The target is a calcineurin-like phosphoesterase domain-containing protein from Pleosporaceae, possibly a single domain of it: MPLFTPQFQIVSDLHLETPLTTPQYTSFRLNFQANNLILLGDIGLVVNCRLFDFLRRTLEQNRGCRVFYILGNHEPYQTTYEQAHGLLRDFEQDAKEAFGGRFKFLCRDRYVVDKNITILCDGLGLAKTYSGASWFLDSYTM

The starting design is a 64-residue minibinder: MKKLFSKIKRLAIEFKGKIVEFEIITELYEDGKYRAPAYNLTGDVSTLIKQDESGRSVFINLED

Backbone model:
């Protein structure tokens, strides 16, 4: 472990909807050990309200930290991308009051974390220059 | 234990005007579990990187 709390902890592909017989939403424990958690997609399905319970627990149990959520290709399963996008924006809005704005949903945008650090989301010039359109989406579905 | 397939997710962070590009390589194994055993980094900054005990987290400290 580093001597200091790490700036970022990056987690992707938790797939809390699996296994189908005993999904992990309530049993999974994330050992959050950084100032900023980046959930880099495919965490769970937005149709399951327990995804948002997981996000609430994470924010409640780590009061000095921020959580960033980037969509993967599995979140919209059983619904639409528009609905998945809307639900994550709604949660972000609710988090402004409930969690001091410590939850950010990142989609096609730049986010200034502090004076020296900016997270670059899909659709920014750098992503298009290197890989085209898929920077913050799961690339295995190509 | 056998790997069934891999997928890659990418993240870019601008640090002090320089771009750091990070790839997380996630692998699905025959036991049905995803693991992030590997990552790649490009950019002209130093980082501290490790994985947690479960192989599910990558930790980054950016420094000049």
């Amino acid at each position: 472990m580093p001597l200091f709390t790490p700036q970022f902890q990056i987690v992707s592909d938790l797939h809390l909807e699996t296994p189908l017989t005993t999904p992990q939403y309530t049993s999974f424990r994330l050992n959050f050990q950084a100032n900023n958690l980046i959930l880099l997609g495919d965490i769970g399905l937005v149709v399951n309200c327990r995804l948002f319970d997981f996000l609430r627990r994470t924010l409640e149990q780590n009061r000095g930290c921020r959580v960033f959520y980037i969509l993967g290709n599995h979140e919209p399963y059983q619904t639409t991308y528009e609905q998945a996008h809307g639900l994550l924006r709604d949660f972000e809005q609710d988090a402004k009051e409930a969690f001091g704005g410590r939850f950010k949903f990142l989609c096609r945008d730049r986010y200034v974390v502090d004076k020296n650090i900016t997270i670059l989301c899909d659709g920014l010039g750098l992503a298009k220059t290197y890989s085209g359109a898929s920077w913050f989406l799961d690339s295995y579905t190509m | 234990m056998k790997k069934l397939f891999s997928k890659i997710k990418r993240l870019a962070i601008e640090f002090k005007g320089k771009i750091v590009e990070f790839e997380i390589i996630t692998e699905l194994y025959e036991d049905g579990k995803y693991r992030a055993p590997a990552y790649n980094l490009t950019g002209d900054v130093s980082t501290l990187i490790k994985q947690d005990e479960s192989g599910r987290s990558v930790f980054i400290n950016l420094e000049d």

The binder's first strand pairs with the target backbone at Thr118 and Leu120, and its sixth strand at Gln7, Phe8 and Ile10. Binder Leu11 rests against target Ile10, Ile38 and Leu40, while binder Lys7 and Lys9 form salt bridges to target Asp13 and Asp42. Every structure and outcome here is a prediction, with no affinity measurement behind it. Each round is compared with the parent, the best design so far.

Round 1. When Lys7Met, Lys9His, Lys16Ser and Tyr34Gln are applied, predicted binding weakens sharply. Binder positions 7 and 9 lose their salt bridges to target Asp13 and Asp42, and Gln34 only grazes target His15, where tyrosine packed. Leaving the acidic pair without a charged partner is a plausible cause, though no substitution is isolated.

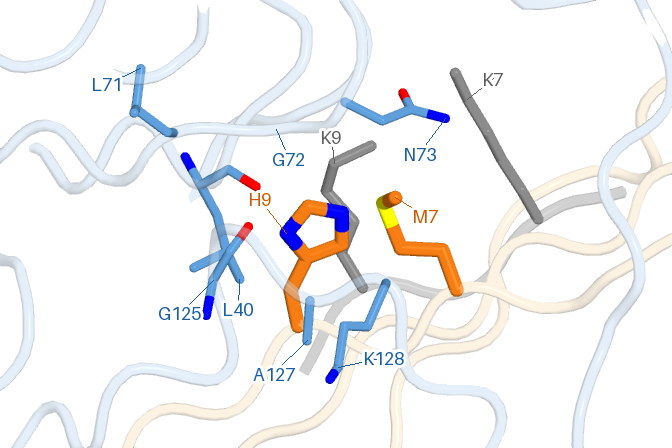
Lys9His and Lys7Met near target Leu40 and Asn73, with old side chains gray, new ones orange and target residues blue. The close-ups each come from a single predicted structure, whose polar contacts are dashed; the text follows the consensus of the predictions, so the two can differ.

Round 2. On this prediction, Leu48Phe would make binding essentially no different. Neither side chain keeps a steady hold on the target, and the starting design remains the parent.

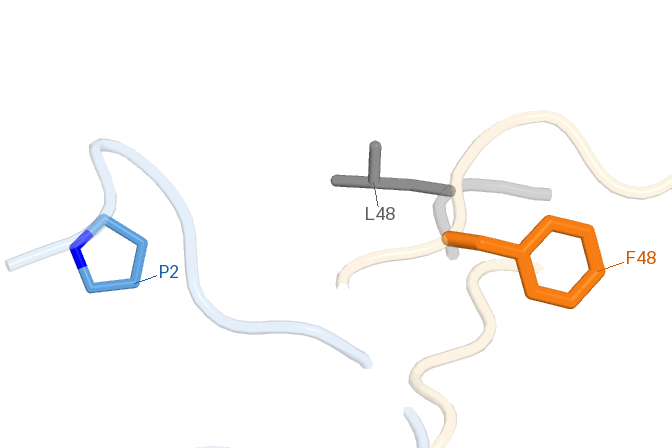
Leu48Phe with target Pro2.

Round 3. Swapping in Ile60Trp is expected to leave a weaker binder. This sixth-strand residue still packs against target Ile10 and pairs with Phe8, but loses its backbone hydrogen bond to Gln7. The bulky indole may fit the paired strands less well than β-branched isoleucine.

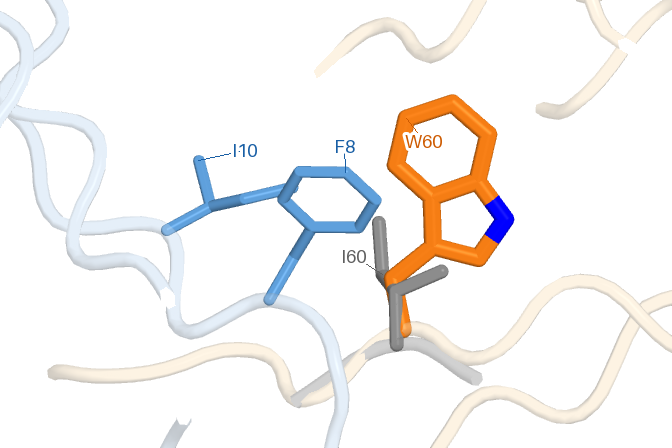
Ile60Trp with target Phe8 and Ile10.

Round 4. When it comes to Ser6Lys, Lys7Ser, Leu48Arg and Asn61Gln, predicted binding gets better, and the pose shifts. Binder Arg48 reaches the backbone of target Pro2 and Leu3 and lies against Phe4. Binder Gln61, longer than asparagine, spans target Phe4 to Pro6 and hydrogen-bonds to Thr5. Binder Ser7 trades salt bridges for a hydrogen bond to target Asp13, while Lys6 makes only glancing contact. The broader grip on the target's N-terminal loop may explain the gain, and all four substitutions enter the parent.

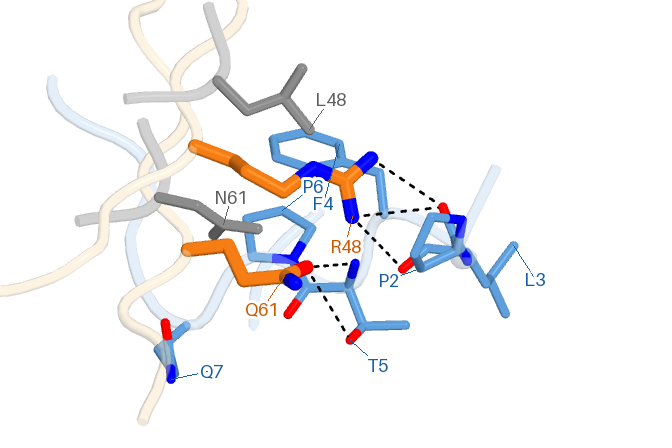
Asn61Gln and Leu48Arg with target Pro2 through Gln7.

Round 5. With Leu11Pro and Leu62Gln applied, contact with the target should weaken greatly, according to the prediction. Binder Pro11 keeps target Leu40 but loses Ile10 and Ile38, whereas Gln62 retains its backbone bond to target Gln7. Proline is short and lacks the amide hydrogen a strand uses for pairing, making it the likelier culprit.

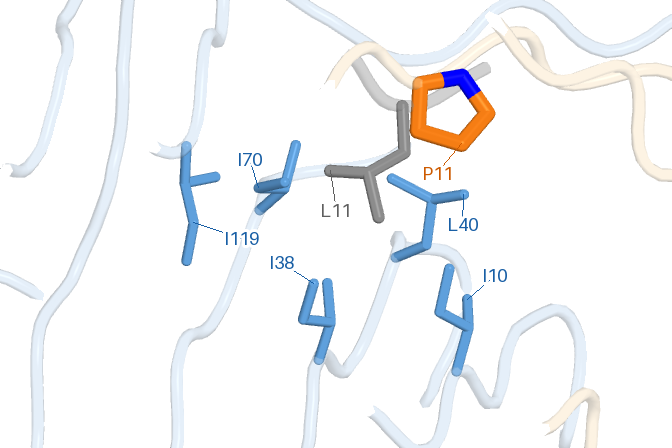
Leu11Pro with target Ile10, Ile38 and Leu40.

Round 6. On this prediction, Leu62Phe would leave binding about the same. The ring adds packing against target Phe8 and the backbone bond to Gln7 survives, but this brings no clear advantage, so the parent stands.

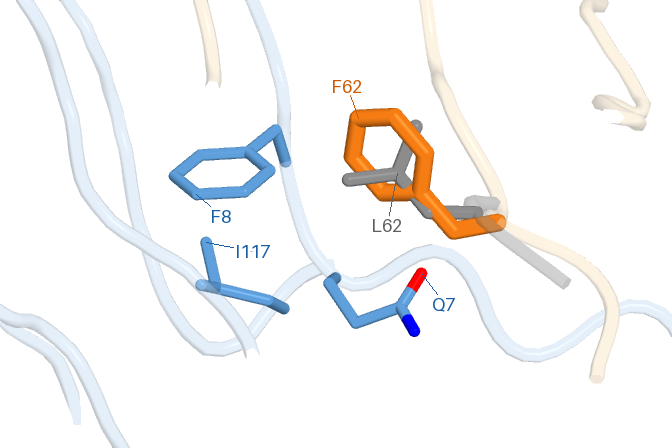
Leu62Phe with target Gln7, Phe8 and Ile117.

Round 7. Swapping in Ser7Lys, Arg48Leu, Lys50Glu and Gln61Asp gives a much weaker predicted binder, in a different pose. Binder Lys7 regains salt bridges to target Asp13 and Asp42, but positions 48, 50 and 61 all lose steady contact. Each had touched target Phe4, so releasing that loop probably outweighs the restored charge pairing.

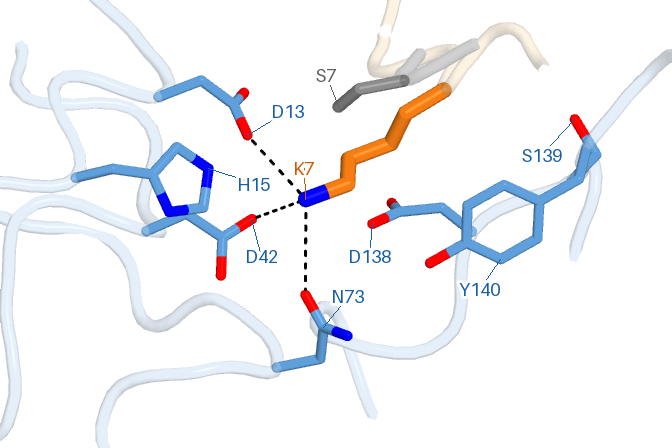
Ser7Lys with target Asp13, Asp42, Asn73 and Asp138.

Round 8. As for Phe59Lys, predicted binding gets far worse. The binder's ring had packed against target Phe4, Pro6, Gln9 and Gln33, whereas lysine lies only against Gln7. Binder Arg48 also loses target Leu3 and Phe4. A flexible, charged chain apparently cannot replace this broad aromatic face.

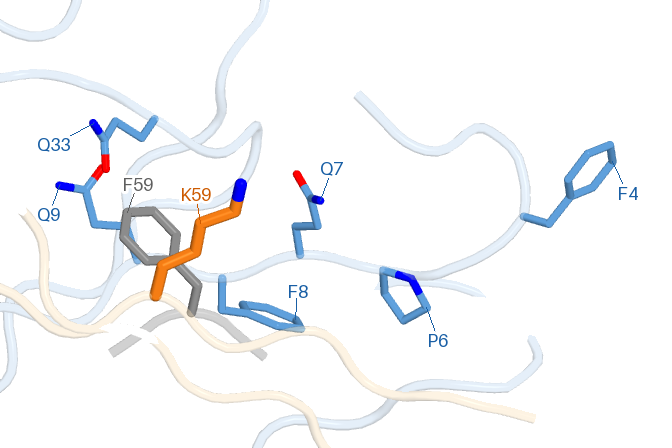
Phe59Lys with target Phe4, Pro6, Gln7, Gln9 and Gln33.

Round 9. When Lys6Ser, Phe15Tyr, Thr26Asn and Arg48Phe are applied, modelled binding persists roughly unchanged. Binder Tyr15 packs on target Asn116 and Ile117 as phenylalanine did, and Asn26 adds hydrogen bonds to target Ser12 and Asp13. Binder Phe48 keeps target Phe4 but loses arginine's hydrogen bonds. Gains and losses may cancel, and the parent stays.

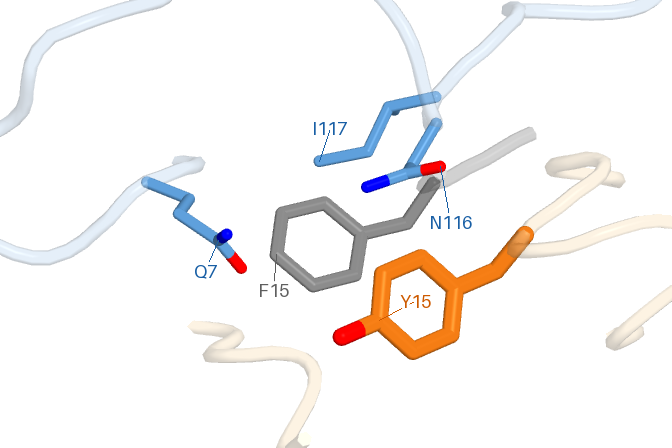
Phe15Tyr with target Gln7, Asn116 and Ile117.

Round 10. On this prediction, Arg48Lys would make little difference to binding, and it is not kept. Lysine still lies against target Phe4 without bonding to the backbone of Pro2 and Leu3, suggesting that those hydrogen bonds are dispensable.

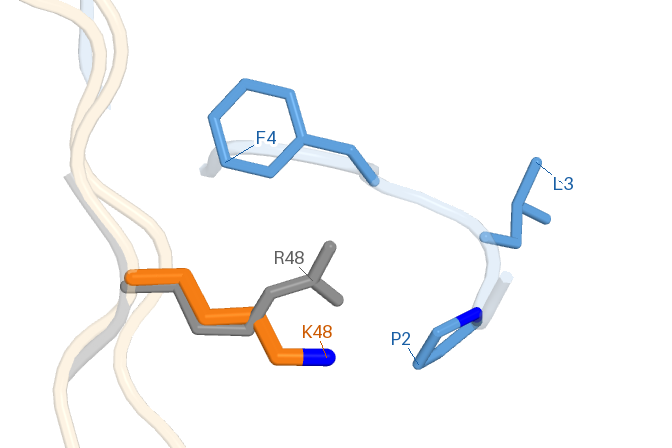
Arg48Lys with target Pro2, Leu3 and Phe4.

Round 11. Swapping in Glu14Asp and Gly43Pro is expected to produce a stronger binder, and both are carried forward. Binder Asp14 keeps its backbone bond to target Thr118 and its packing on Leu120, but loses the salt bridge to Arg110. Pro43, in a binder loop, has no steady target contact, though it may stiffen the fold. Elsewhere, binder Phe5 gains target Trp135 and Leu62 gains target Ile117. Contacts at the substituted positions do not explain the improvement.

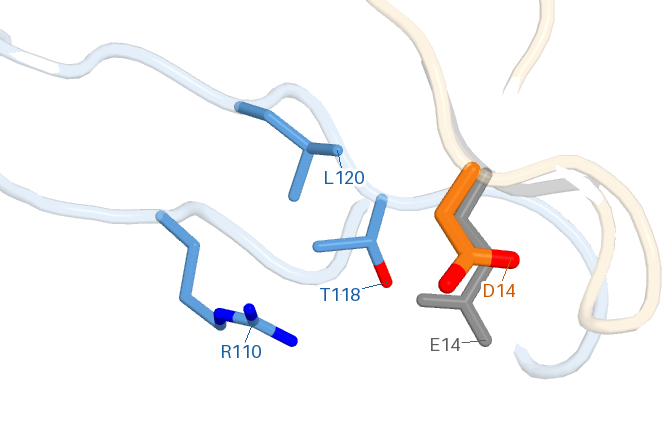
Glu14Asp with target Arg110, Thr118 and Leu120.

Round 12. When it comes to Leu62Phe in this parent, predicted binding improves, and the substitution is kept. The ring gives up target Ile117 to pack against Gln7 and Phe8, while binder Arg48 and Lys50 recover contacts with the target's N-terminal loop. The same change was neutral in round 6, so its value seems to depend on the surrounding design.

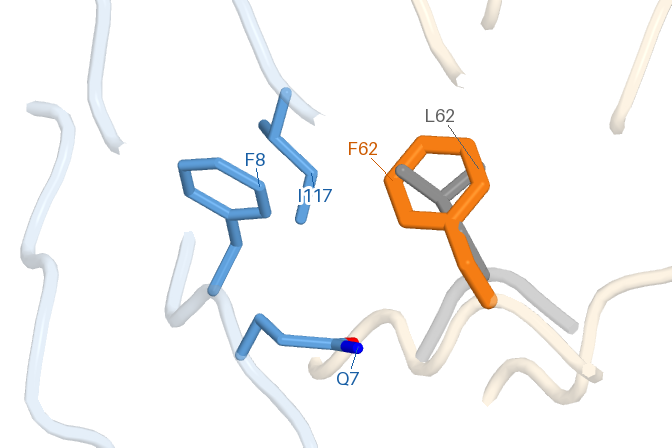
Leu62Phe with target Gln7, Phe8 and Ile117.

Round 13. With Asp14Glu and Asp64Asn applied, predicted binding should hold about steady. The longer Glu14 restores the salt bridge to target Arg110, and binder position 64 still has no lasting contact. The parent is retained.

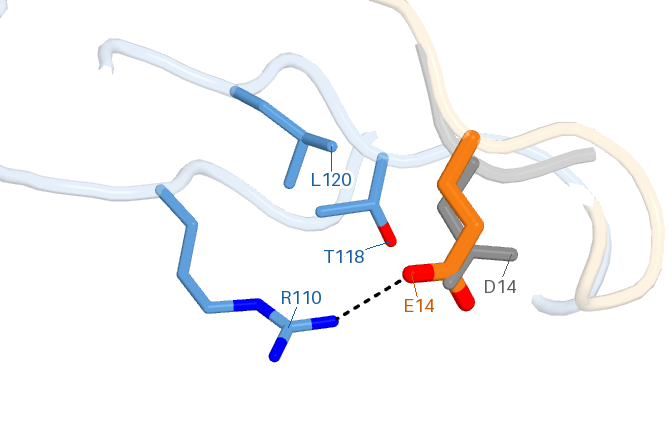
Asp14Glu with target Arg110, Thr118 and Leu120.

Round 14. On this prediction, Leu28Ile and Lys50Trp would leave binding much as it is. Binder position 28 loses target Trp135, and position 50 moves from target Phe4 to Pro6. The indole finds other nonpolar surface without net benefit, and neither change is kept.

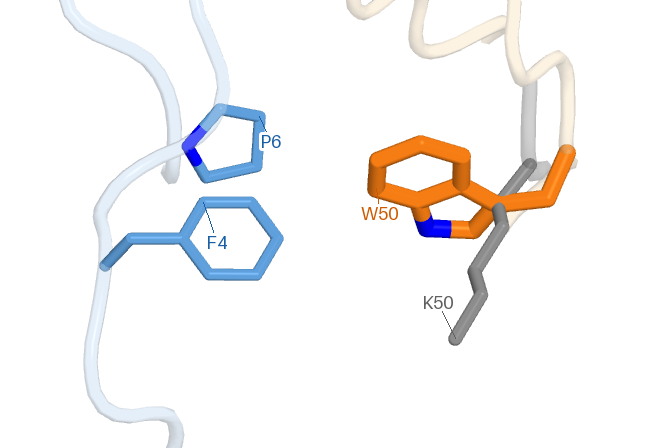
Lys50Trp with target Phe4 and Pro6.

Round 15. Swapping in Asp14Glu alone gives an about equally good predicted binder, so aspartate stays. The salt bridge to target Arg110 returns but evidently adds little. Since either acid serves, the gain in round 11 may owe more to binder Pro43.

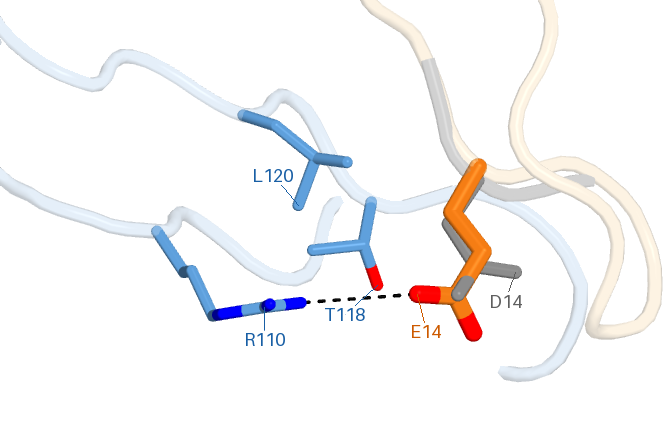
Asp14Glu with target Arg110, Thr118 and Leu120.

Round 16. As for Phe5Tyr, Ser7Lys, Asp14Glu and Gln61Thr, predicted binding stays about where it was, and the parent is unchanged. Binder Tyr5 hydrogen-bonds to target Asp13 and His15, Lys7 bridges to target Asp13 and Asp42, and Glu14 reaches target Arg110. The shorter Thr61 leaves target Phe4 to Pro6 for Gln7, which may offset these gains. Lysine at position 7 is thus tolerated, and was probably not the main problem in round 7.

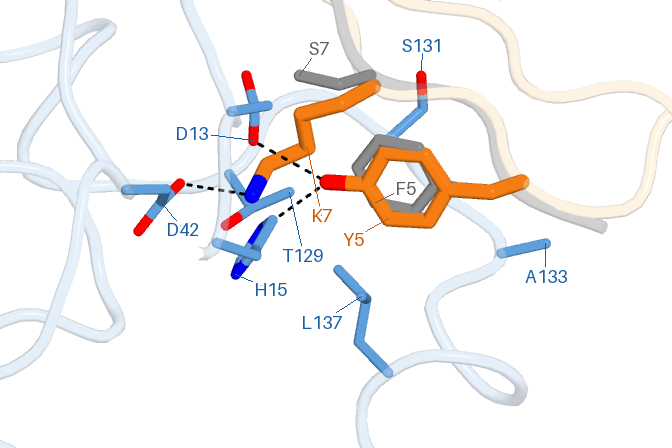
Phe5Tyr and Ser7Lys with target Asp13, His15, Asp42, Thr129 and Leu137.

Round 17. When Lys3Ile is applied, predicted binding strengthens, and the substitution is kept. Lysine had no steady contact, and isoleucine merely brushes target Ser131 and Gly132. Binder Ile24 gains target Leu40, and binder Arg56 gains target Asp13 and Leu14. The effect may be indirect, since so light a touch at position 3 hardly explains it.

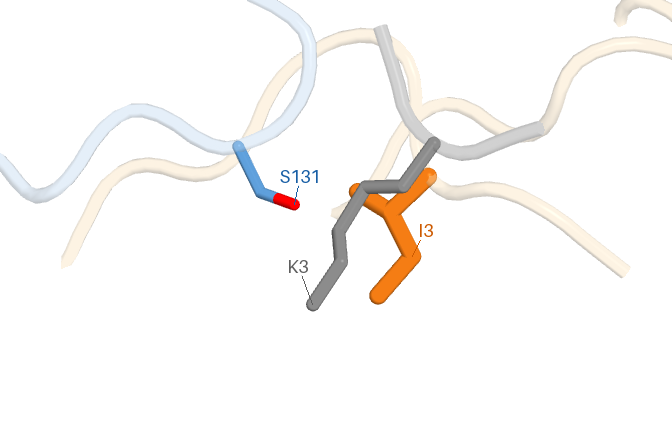
Lys3Ile with target Ser131.

The best design, predicted to bind far better than the start and with a confidently modelled interface, carries Lys3Ile, Ser6Lys, Lys7Ser, Glu14Asp, Gly43Pro, Leu48Arg, Asn61Gln and Leu62Phe: MKILFKSIKRLAIDFKGKIVEFEIITELYEDGKYRAPAYNLTPDVSTRIKQDESGRSVFIQFED

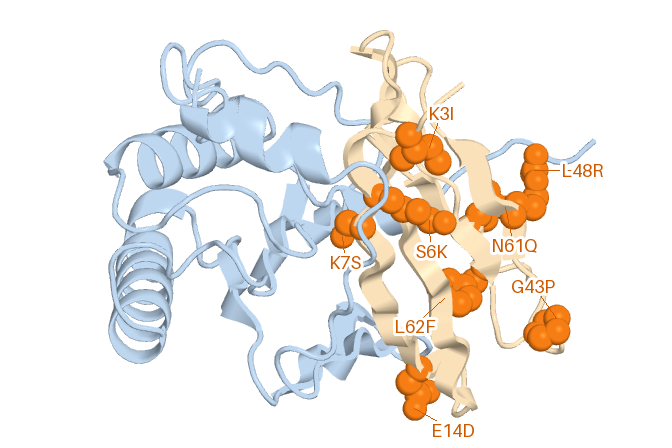
The final complex, with the target pale blue, the binder pale orange and side chains that differ from the start as orange spheres.

The predictions favor a binder that pairs its first and sixth strands with the target backbone and backs them with nonpolar side chains. In the binder, that means leucine at 11 against target Ile10, Ile38 and Leu40, isoleucine at 60, and phenylalanine at 59 over target Phe4 and Pro6. Phenylalanine at 62 helps in the later background. Binder Lys9 supplies the charge for target Asp13 and Asp42, while position 7 accepts serine or lysine and position 14 either acid. The target's N-terminal loop appears to reward long side chains that reach Phe4, such as arginine or lysine at binder position 48 and glutamine at 61. Isoleucine at 3 and probably proline at 43 are favored for less clear reasons.

The predictions disfavor lysine at binder position 59 and tryptophan at 60. On the evidence of combined substitutions, they also argue against proline at 11, removing both lysines from the acidic patch, and releasing the target's N-terminal loop at binder positions 48, 50 and 61 together.